# Mutations in an antibody Fv directed at ParE

The target is the plasmid stabilization system protein ParE from Cytophagales.

Target sequence: MALNVIWTEEAKNSLSDIILYLEENWTEREIRKFFVRLEECVELIALNPQRAKDSLRKPNTKEFQHSVNTTIFYQYDEVNVVILKVWANAQNPDSL

Starting Fv sequence: VH: EVQLVESGGGLVQPGGSLRLSCAASGFTSPFYADHWVRQAPGKGLEWVASIIPLVSTTYYADSVKGRFTISADTSKNTAYLQMNSLRAEDTAVYYCARSGLISEAANAFEYWGQGTLVTVSS VL: DIQMTQSPSSLSASVGDRVTITCRASQSIGNNLAWYQQKPGKAPKLLIYSASSLHSGVPSRFSGSRSGTDFTLTISSLQPEDFATYYCQQVSYSTSTFGQGTKVEIK

The two are predicted to dock like this:
């Protein structure tokens, strides 16, 4: 059974920053691919939140690889998945 | 079945304010943009504002910047257009529309409401 | 700002005619163009997305094409229900611009 998905304000803000970067550097098609993959990742996380690796950066936190340069950080319990941040590697702009 | 329903139109004097609502039903994905498009009597379509509710990112046409504010309440599945400092040239039917960020229709405005009339007149 | 110049502003045609409406973008927009049909008193209806892709439920007599920044909507055999105003739109999840519209009247 899929857990409820909650987006923190930090997660929303980090996603907004990625969108702004993509708007300046990439096509509408590439931006759509980013969101398609993001929805797929969130669905996979909600169905099986334990599958991703544990974060070395934060205790009690999972890392799910969205793409080569983009990682989703989350926590979960028996009811909820809490999306904490969507992180893009600043060294490589090709994250789609 | 998906649906968008506008409300809040009416008659208002120049300089006045009005708040439009766009209630959405039947949609399941959080990855969408909501749009306001207006059409003055006998005229063409003019894009007004857009919002990506998930991240609260907003965009405005130059003609309304500083006067109009688009917002959304995702818990009510409703987008809003707050219109301030209204002018006669703002008189139009206001449509809300929705595009899916993940839809194969790309960013095209796939879904439309039936519109709500705003009349700005002395 | 991207401007969309649509032509003609109006046209009259008979049932069965081939109708062509053009739209030109002031700069490259790739395939990020949509076409809409609007009948009097109704909301616009999406016909074509991504310049040439037919939206679900739209009759196959409608087609779209692109050559550089020039875009064309074609109705291969005009039907009585095709009396409407047609709009092109440069599409984006951010800013957007519509053409001024083309009114198609049945003779």
């Amino acid at each position: 059974m899929a857990l409820n998905v909650i987006w923190t304000e930090e997660a929303k803000n980090s996603l907004s920053d990625i969108i702004l970067y993509l708007e300046e550097n990439w096509t509408e098609r590439e931006i759509r691919k980013f969101f398609v993959r993001l929805e797929e990742c969130v669905e996979l996380i909600a169905l099986n939140p334990q599958r991703a690796k544990d974060s070395l950066r934060k205790p009690n936190t999972k890392e799910f690889q969205h793409s080569v340069n983009t990682t989703i950080f989350y926590q979960y319990d028996e009811v909820n998945v809490v999306i904490l941040k969507v992180w893009a590697n600043a060294q490589n702009p090709d994250s789609l | 079945e998906v649906q968008l329903v506008e409300s809040g139109g009416g008659l208002v004097q120049p300089g006045g304010s009005l708040r439009l609502s766009c209630a959405a039903s039947g949609f399941t994905s959080p990855f969408y943009a909501d749009h306001w498009v207006r059409q003055a009597p006998g005229k063409g379509l003019e894009w007004v504002a857009s919002i990506i509710p998930l991240v609260s990112t907003t965009y405005y046409a130059d003609s309304v910047k500083g006067r109009f504010t688009i917002s959304a309440d995702t818990s009510k599945n409703t987008a809003y257009l707050q219109m301030n400092s209204l002018r006669a040239e703002d008189t139009a039917v206001y449509y809300c529309a929705r595009s899916g960020l993940i839809s194969e229709a790309a960013n095209a405005f796939e879904y439309w409401g039936q519109g709500t009339l705003v009349t700005v007149s002395s | 700002d991207i401007q969309m110049t649509q032509s003609p502003s109006s046209l009259s045609a008979s049932v069965g005619d081939r109708v062509t409406i053009t739209c030109r973008a002031s700069q490259s927009i790739g395939n990020n163009l949509a076409w809409y049909q609007q009948k009097p008193g109704k909301a616009p209806k999406l016909l074509i997305y991504s310049a040439s892709s037919l939206h679900s439920g739209v009759p196959s007599r409608f087609s779209g094409s692109r050559s550089g920044t020039d875009f064309t909507l074609t109705i291969s055999s005009l039907q009585p229900e095709d009396f409407a105003t047609y709009y092109c739109q440069q599409v984006s999840y951010s800013t957007s611009t519509f053409g001024q519209g083309t009114k198609v009247e049945i003779k």

All structures and outcomes below are computed predictions rather than measurements, and real binding may differ.

## The CDR3 loops near target E23 and R32

The first mutant carries L:S94->L, replacing a CDR-L3 serine that only grazes target E23. (H: and L: mark the binder's heavy and light chains, each numbered sequentially; target residues have no prefix.) With this mutation, predicted binding is about unchanged from the starting design, which remains the incumbent, or best design so far. The leucine rests against E23, but a nonpolar group probably gains little beside a charged one.

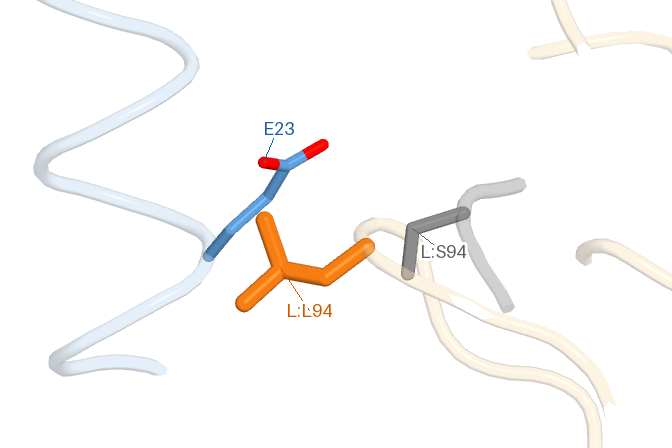
L:S94->L beside target E23, with the old side chain gray, the new one orange and the target blue. In every panel, a dashed line is a polar contact in that particular model; the text goes by what most predictions agree on, which may be fewer bonds.

H:S103->D alters a CDR-H3 serine in marginal contact with R32. In the model, it renders the binder less sticky toward the target. Although aspartate could in principle pair with arginine, the mutant has no reliable placement, so contacts cannot explain the loss.

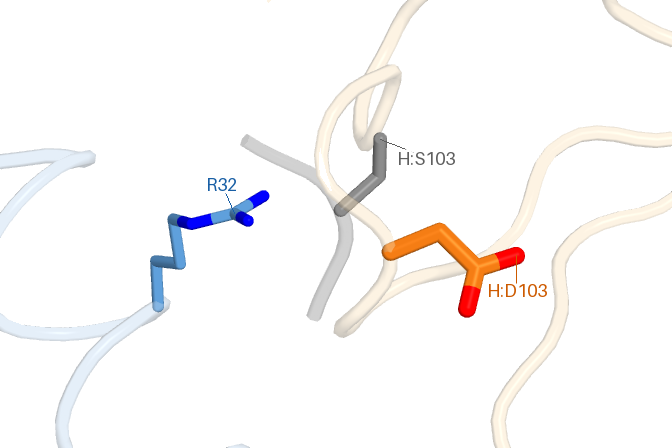
H:S103->D beside target R32.

L:Y93->L replaces a CDR-L3 tyrosine that hydrogen-bonds to E23 and lies against E23, E28 and I31. The mutation is expected to leave the Fv binding more tightly, and this mutant becomes the incumbent. Leucine keeps the packing with E23 and I31 while giving up the hydrogen bond to E23, suggesting that a smaller aliphatic side chain fits here better than a ring.

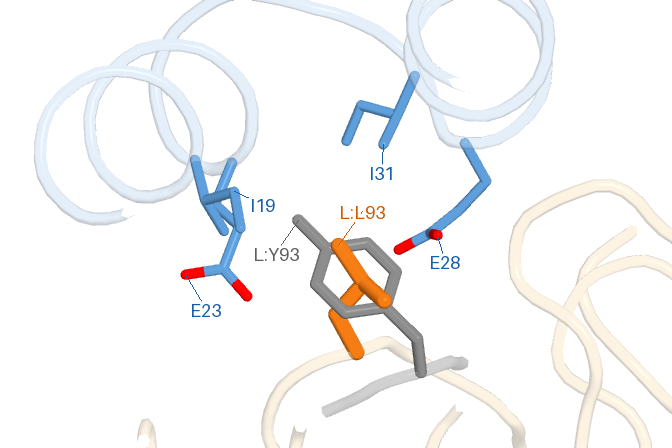
L:Y93->L with target I19, E23, E28 and I31.

## CDR-H2 near target S16

H:T57->I removes a threonine that hydrogen-bonds to S16. Our model estimates that it greatly boosts binding, and it joins L:Y93->L in the incumbent. Isoleucine packs against S16, I19 and L20, while L:L93 loses its contact with E23. Covering the nonpolar I19 and L20 on this helix probably outweighs the lost hydrogen bond.

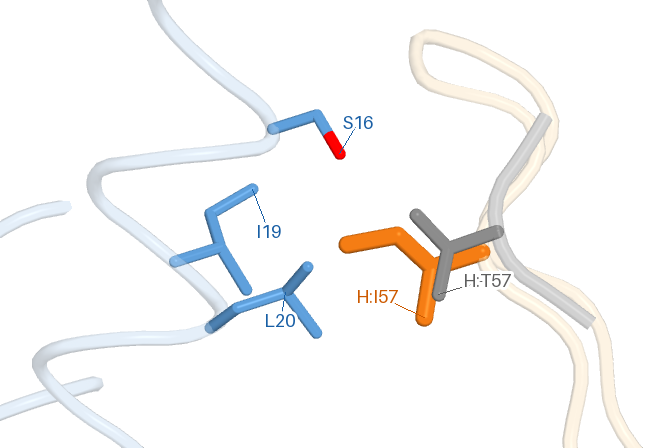
H:T57->I with target S16, I19 and L20.

## CDR-L3 and CDR-H1 along target E28 to E39

L:S92->R replaces a serine that sits against E28. On the prediction, we would call it roughly neutral for binding, and the incumbent stands. Despite its complementary charge, the arginine only brushes E28 and forms no salt bridge, which may be why it adds nothing.

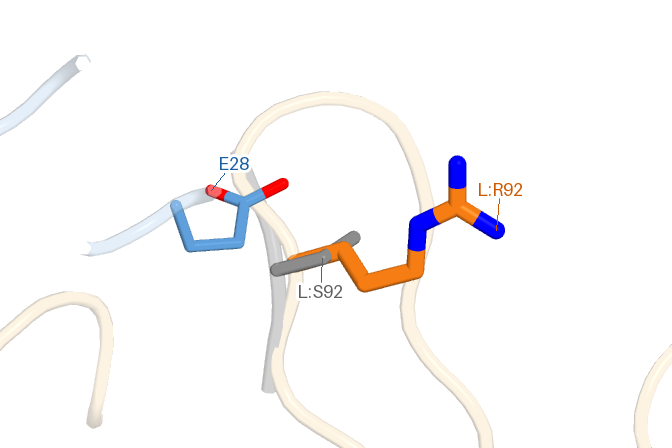
L:S92->R beside target E28.

H:F31->W enlarges a CDR-H1 ring nestled among W7, F35, L38 and E39. Carrying it, the binder is predicted to be severely impaired relative to the incumbent. Tryptophan retains F35, L38 and E39 but loses W7, and the binder shifts. Contacts of H:L54 with W7, H:V55 with S16 and H:I57 with I19 disappear; instead H:V55 meets W7, H:I57 meets L15 and L:S92 hydrogen-bonds to E23. The larger ring seems to push CDR-H2 out of its favored position.

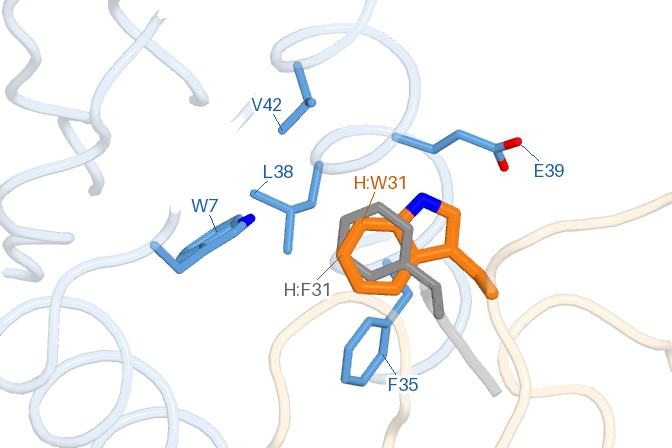
H:F31->W with target W7, F35, L38, E39 and V42.

L:L93->F restores a ring where the incumbent's leucine touches I31 and makes a backbone hydrogen bond with E28. As modelled, the binder becomes less sticky, so leucine stays. Phenylalanine keeps both interactions and adds I19, E23 and F35, so the contacts alone do not explain the decline. Together with the tyrosine result, it suggests that a rigid ring is awkward here.

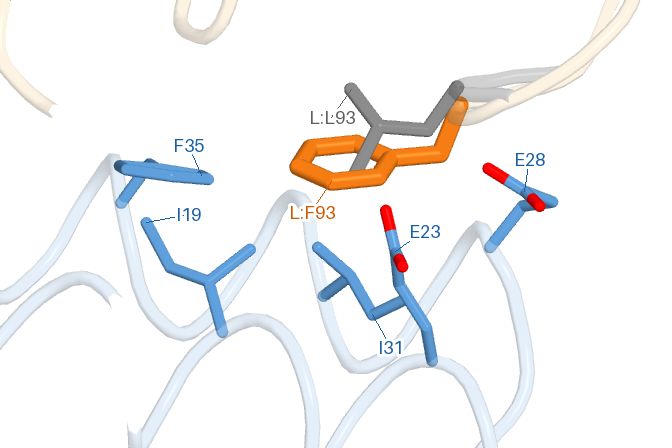
L:L93->F with target I19, E23, E28, I31 and F35.

## Heavy-chain contacts with target W7, E23 and R32

H:L54->P replaces a CDR-H2 leucine lying against W7 and L15. The mutant is expected to bind far less tightly and is set aside. Its position on the target is uncertain. Proline may both remove nonpolar packing and distort the loop backbone.

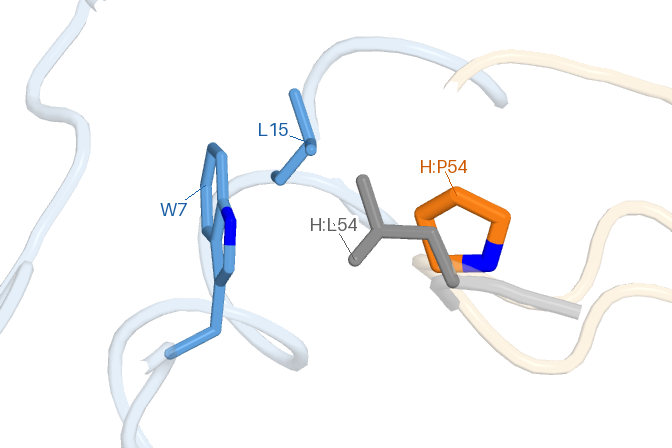
H:L54->P, with the mutant laid onto the incumbent's pose, near target W7 and L15.

H:Y59->W exchanges a CDR-H2 tyrosine that both hydrogen-bonds to E23 and rests against it. The model estimates sharply diminished binding, and the incumbent is retained. The binder adopts a different pose, with tryptophan against K12. The bulkier ring, lacking the hydroxyl, probably cannot reproduce tyrosine's hold on E23.

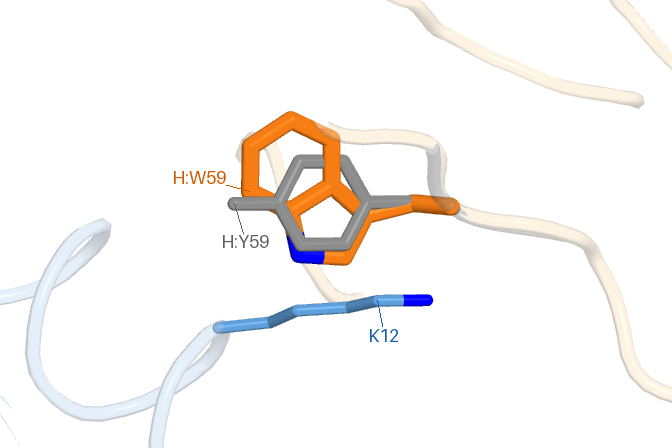
H:Y59->W near target K12, with the incumbent laid onto the new pose.

H:E104->N removes the charge from a CDR-H3 residue that just reaches R32. We would call the predicted effect about neutral, and the mutation is not kept. Asparagine hydrogen-bonds to R32, and L:L93 regains contact with E23. The new bond may do little more than replace bonds to water.

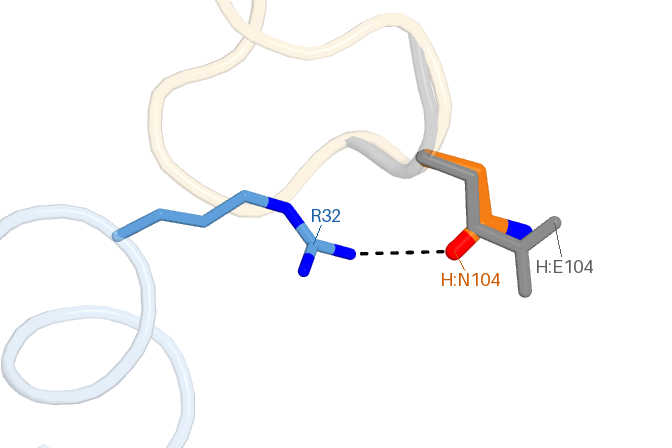
H:E104->N beside target R32.

H:Y59->G deletes the side chain that packs and hydrogen-bonds with E23. Carrying glycine, the binder is impaired in computed binding, and tyrosine stays. Glycine only skims K12, and the pose shifts, separating H:F31 from W7 and H:I102 from E39 and breaking the backbone hydrogen bond between L:L93 and E28. Both replacements of H:Y59 move the binder, suggesting that this tyrosine helps align the whole interface.

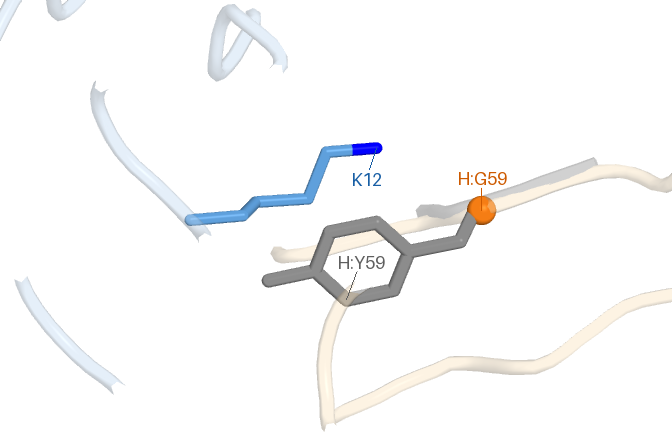
H:Y59->G near target K12, with the incumbent laid onto the new pose.

## CDR-L3 near target E28 and I31

L:L93->R puts a charge where leucine contacts I31 and shares a backbone hydrogen bond with E28. In the prediction, the binder is about as sticky as before, and the incumbent stands. Arginine lies along E23 and I31 and forms salt bridges with E23 and E28, while H:Y59 stops packing against E23. Its flexible chain seems to fit where rings do less well, though the cost of stripping water from the charges may offset the salt bridges.

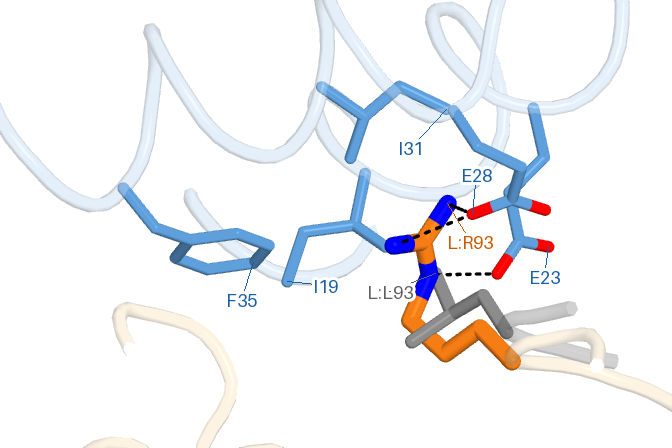
L:L93->R with target I19, E23, E28, I31 and F35.

## CDR-H2 around target L15

H:L54->Y substitutes a large aromatic residue for the leucine touching W7 and L15. This is expected to leave the Fv binding much less tightly, and it is not adopted. No dependable pose emerges. Since proline also fares poorly, the site probably favors leucine's particular size and shape.

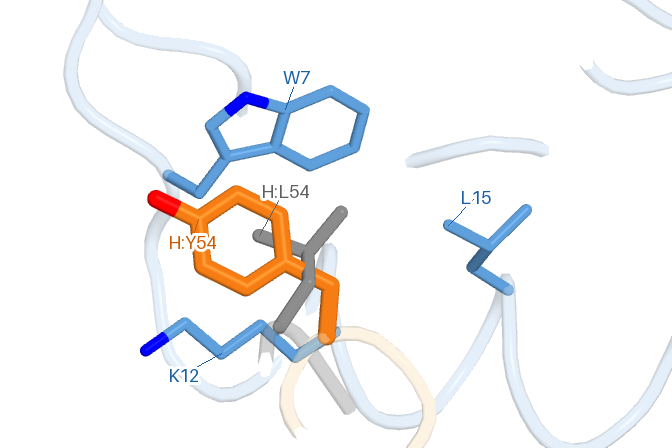
H:L54->Y with target W7, K12 and L15.

H:V55->Q changes a valine seated among K12, L15, S16 and I19. Our model estimates a steep drop in binding, so valine stays. The mutant cannot be placed with confidence, but a longer, polar side chain is plausibly a poor match for a snug site lined by L15 and I19.

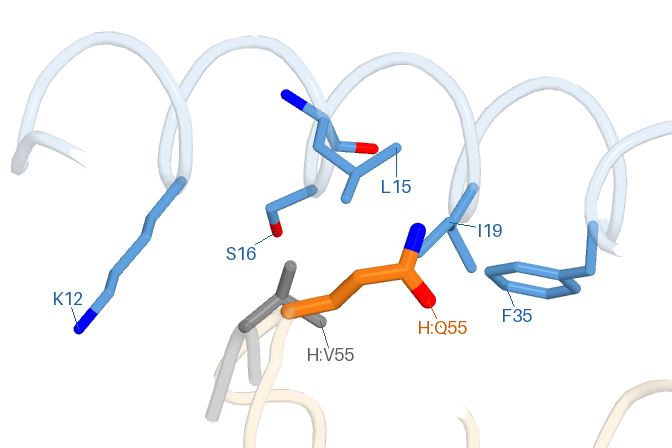
H:V55->Q, with the mutant laid onto the incumbent's pose, near target K12, L15, S16, I19 and F35.

## CDR-H3 along target E28 to E39

H:I102->F replaces an isoleucine in contact with F35, V36 and E39. We would call it a major loss for predicted binding, and the incumbent is unchanged. Phenylalanine keeps those neighbors and adds L38, so the contacts offer no explanation. Crowding by the ring is one possibility.

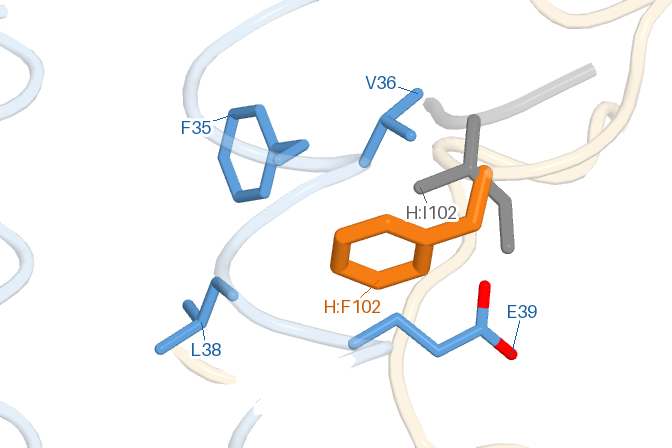
H:I102->F with target F35, V36, L38 and E39.

H:A106->F enlarges an alanine that has no consistent contact with the target. Carrying it, the binder is improved in predicted binding and becomes the incumbent. The ring lies against E28, I31 and R32. It probably fills vacant space, covering I31 and the aliphatic stems of the charged residues.

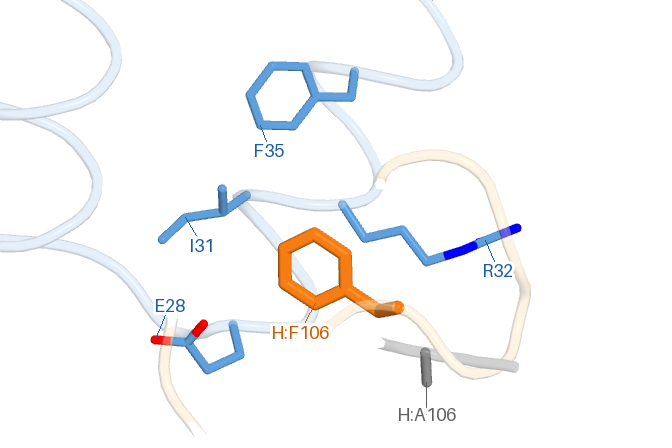
H:A106->F with target E28, I31, R32 and F35.

## The complete interface

The best design overall combines L:Y93->L, H:T57->I and H:A106->F. It is predicted to bind far better than the starting Fv, and its interface is modelled with confidence.

Final Fv sequence: VH: EVQLVESGGGLVQPGGSLRLSCAASGFTSPFYADHWVRQAPGKGLEWVASIIPLVSITYYADSVKGRFTISADTSKNTAYLQMNSLRAEDTAVYYCARSGLISEAFNAFEYWGQGTLVTVSS VL: DIQMTQSPSSLSASVGDRVTITCRASQSIGNNLAWYQQKPGKAPKLLIYSASSLHSGVPSRFSGSRSGTDFTLTISSLQPEDFATYYCQQVSLSTSTFGQGTKVEIK

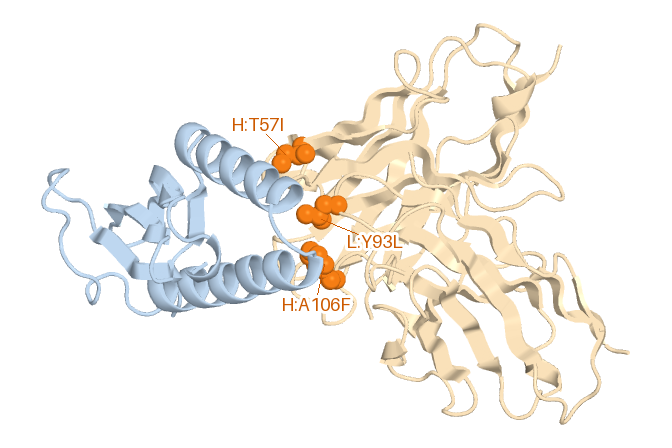
The whole final complex, with the target pale blue, the binder pale orange and the side chains that differ from the start as orange spheres.

The predictions favor a binder that covers the nonpolar faces of ParE's helices with closely fitted side chains. In CDR-H2, this means aliphatic residues: H:L54 against W7, H:V55 against L15 and I19, and H:I57 against I19 and L20. Around F35, the interface rests on the phenyl ring of H:F31 and on aliphatic H:L101 and H:I102, while H:F106 extends coverage over I31 and R32. At L:93, leucine is preferred to aromatic rings, and arginine is tolerated.

Among polar contacts, the predictions favor keeping H:Y59 bonded to E23. The final model also has hydrogen bonds from H:S29 to E39 and H:N107 to E28, both untested by mutation, and backbone hydrogen bonds linking H:I102 and H:S103 with R32.

The predictions disfavor bulkier residues at the already packed H:F31, H:L54, H:Y59 and H:I102, as well as proline at H:54, glutamine at H:55, glycine at H:59 and aspartate at H:103. New charged or polar partners for E23, E28 and R32 bring no computed gain. Added nonpolar bulk is favored where a small residue appears to leave nearby hydrophobic surface uncovered, as at H:57 and H:106.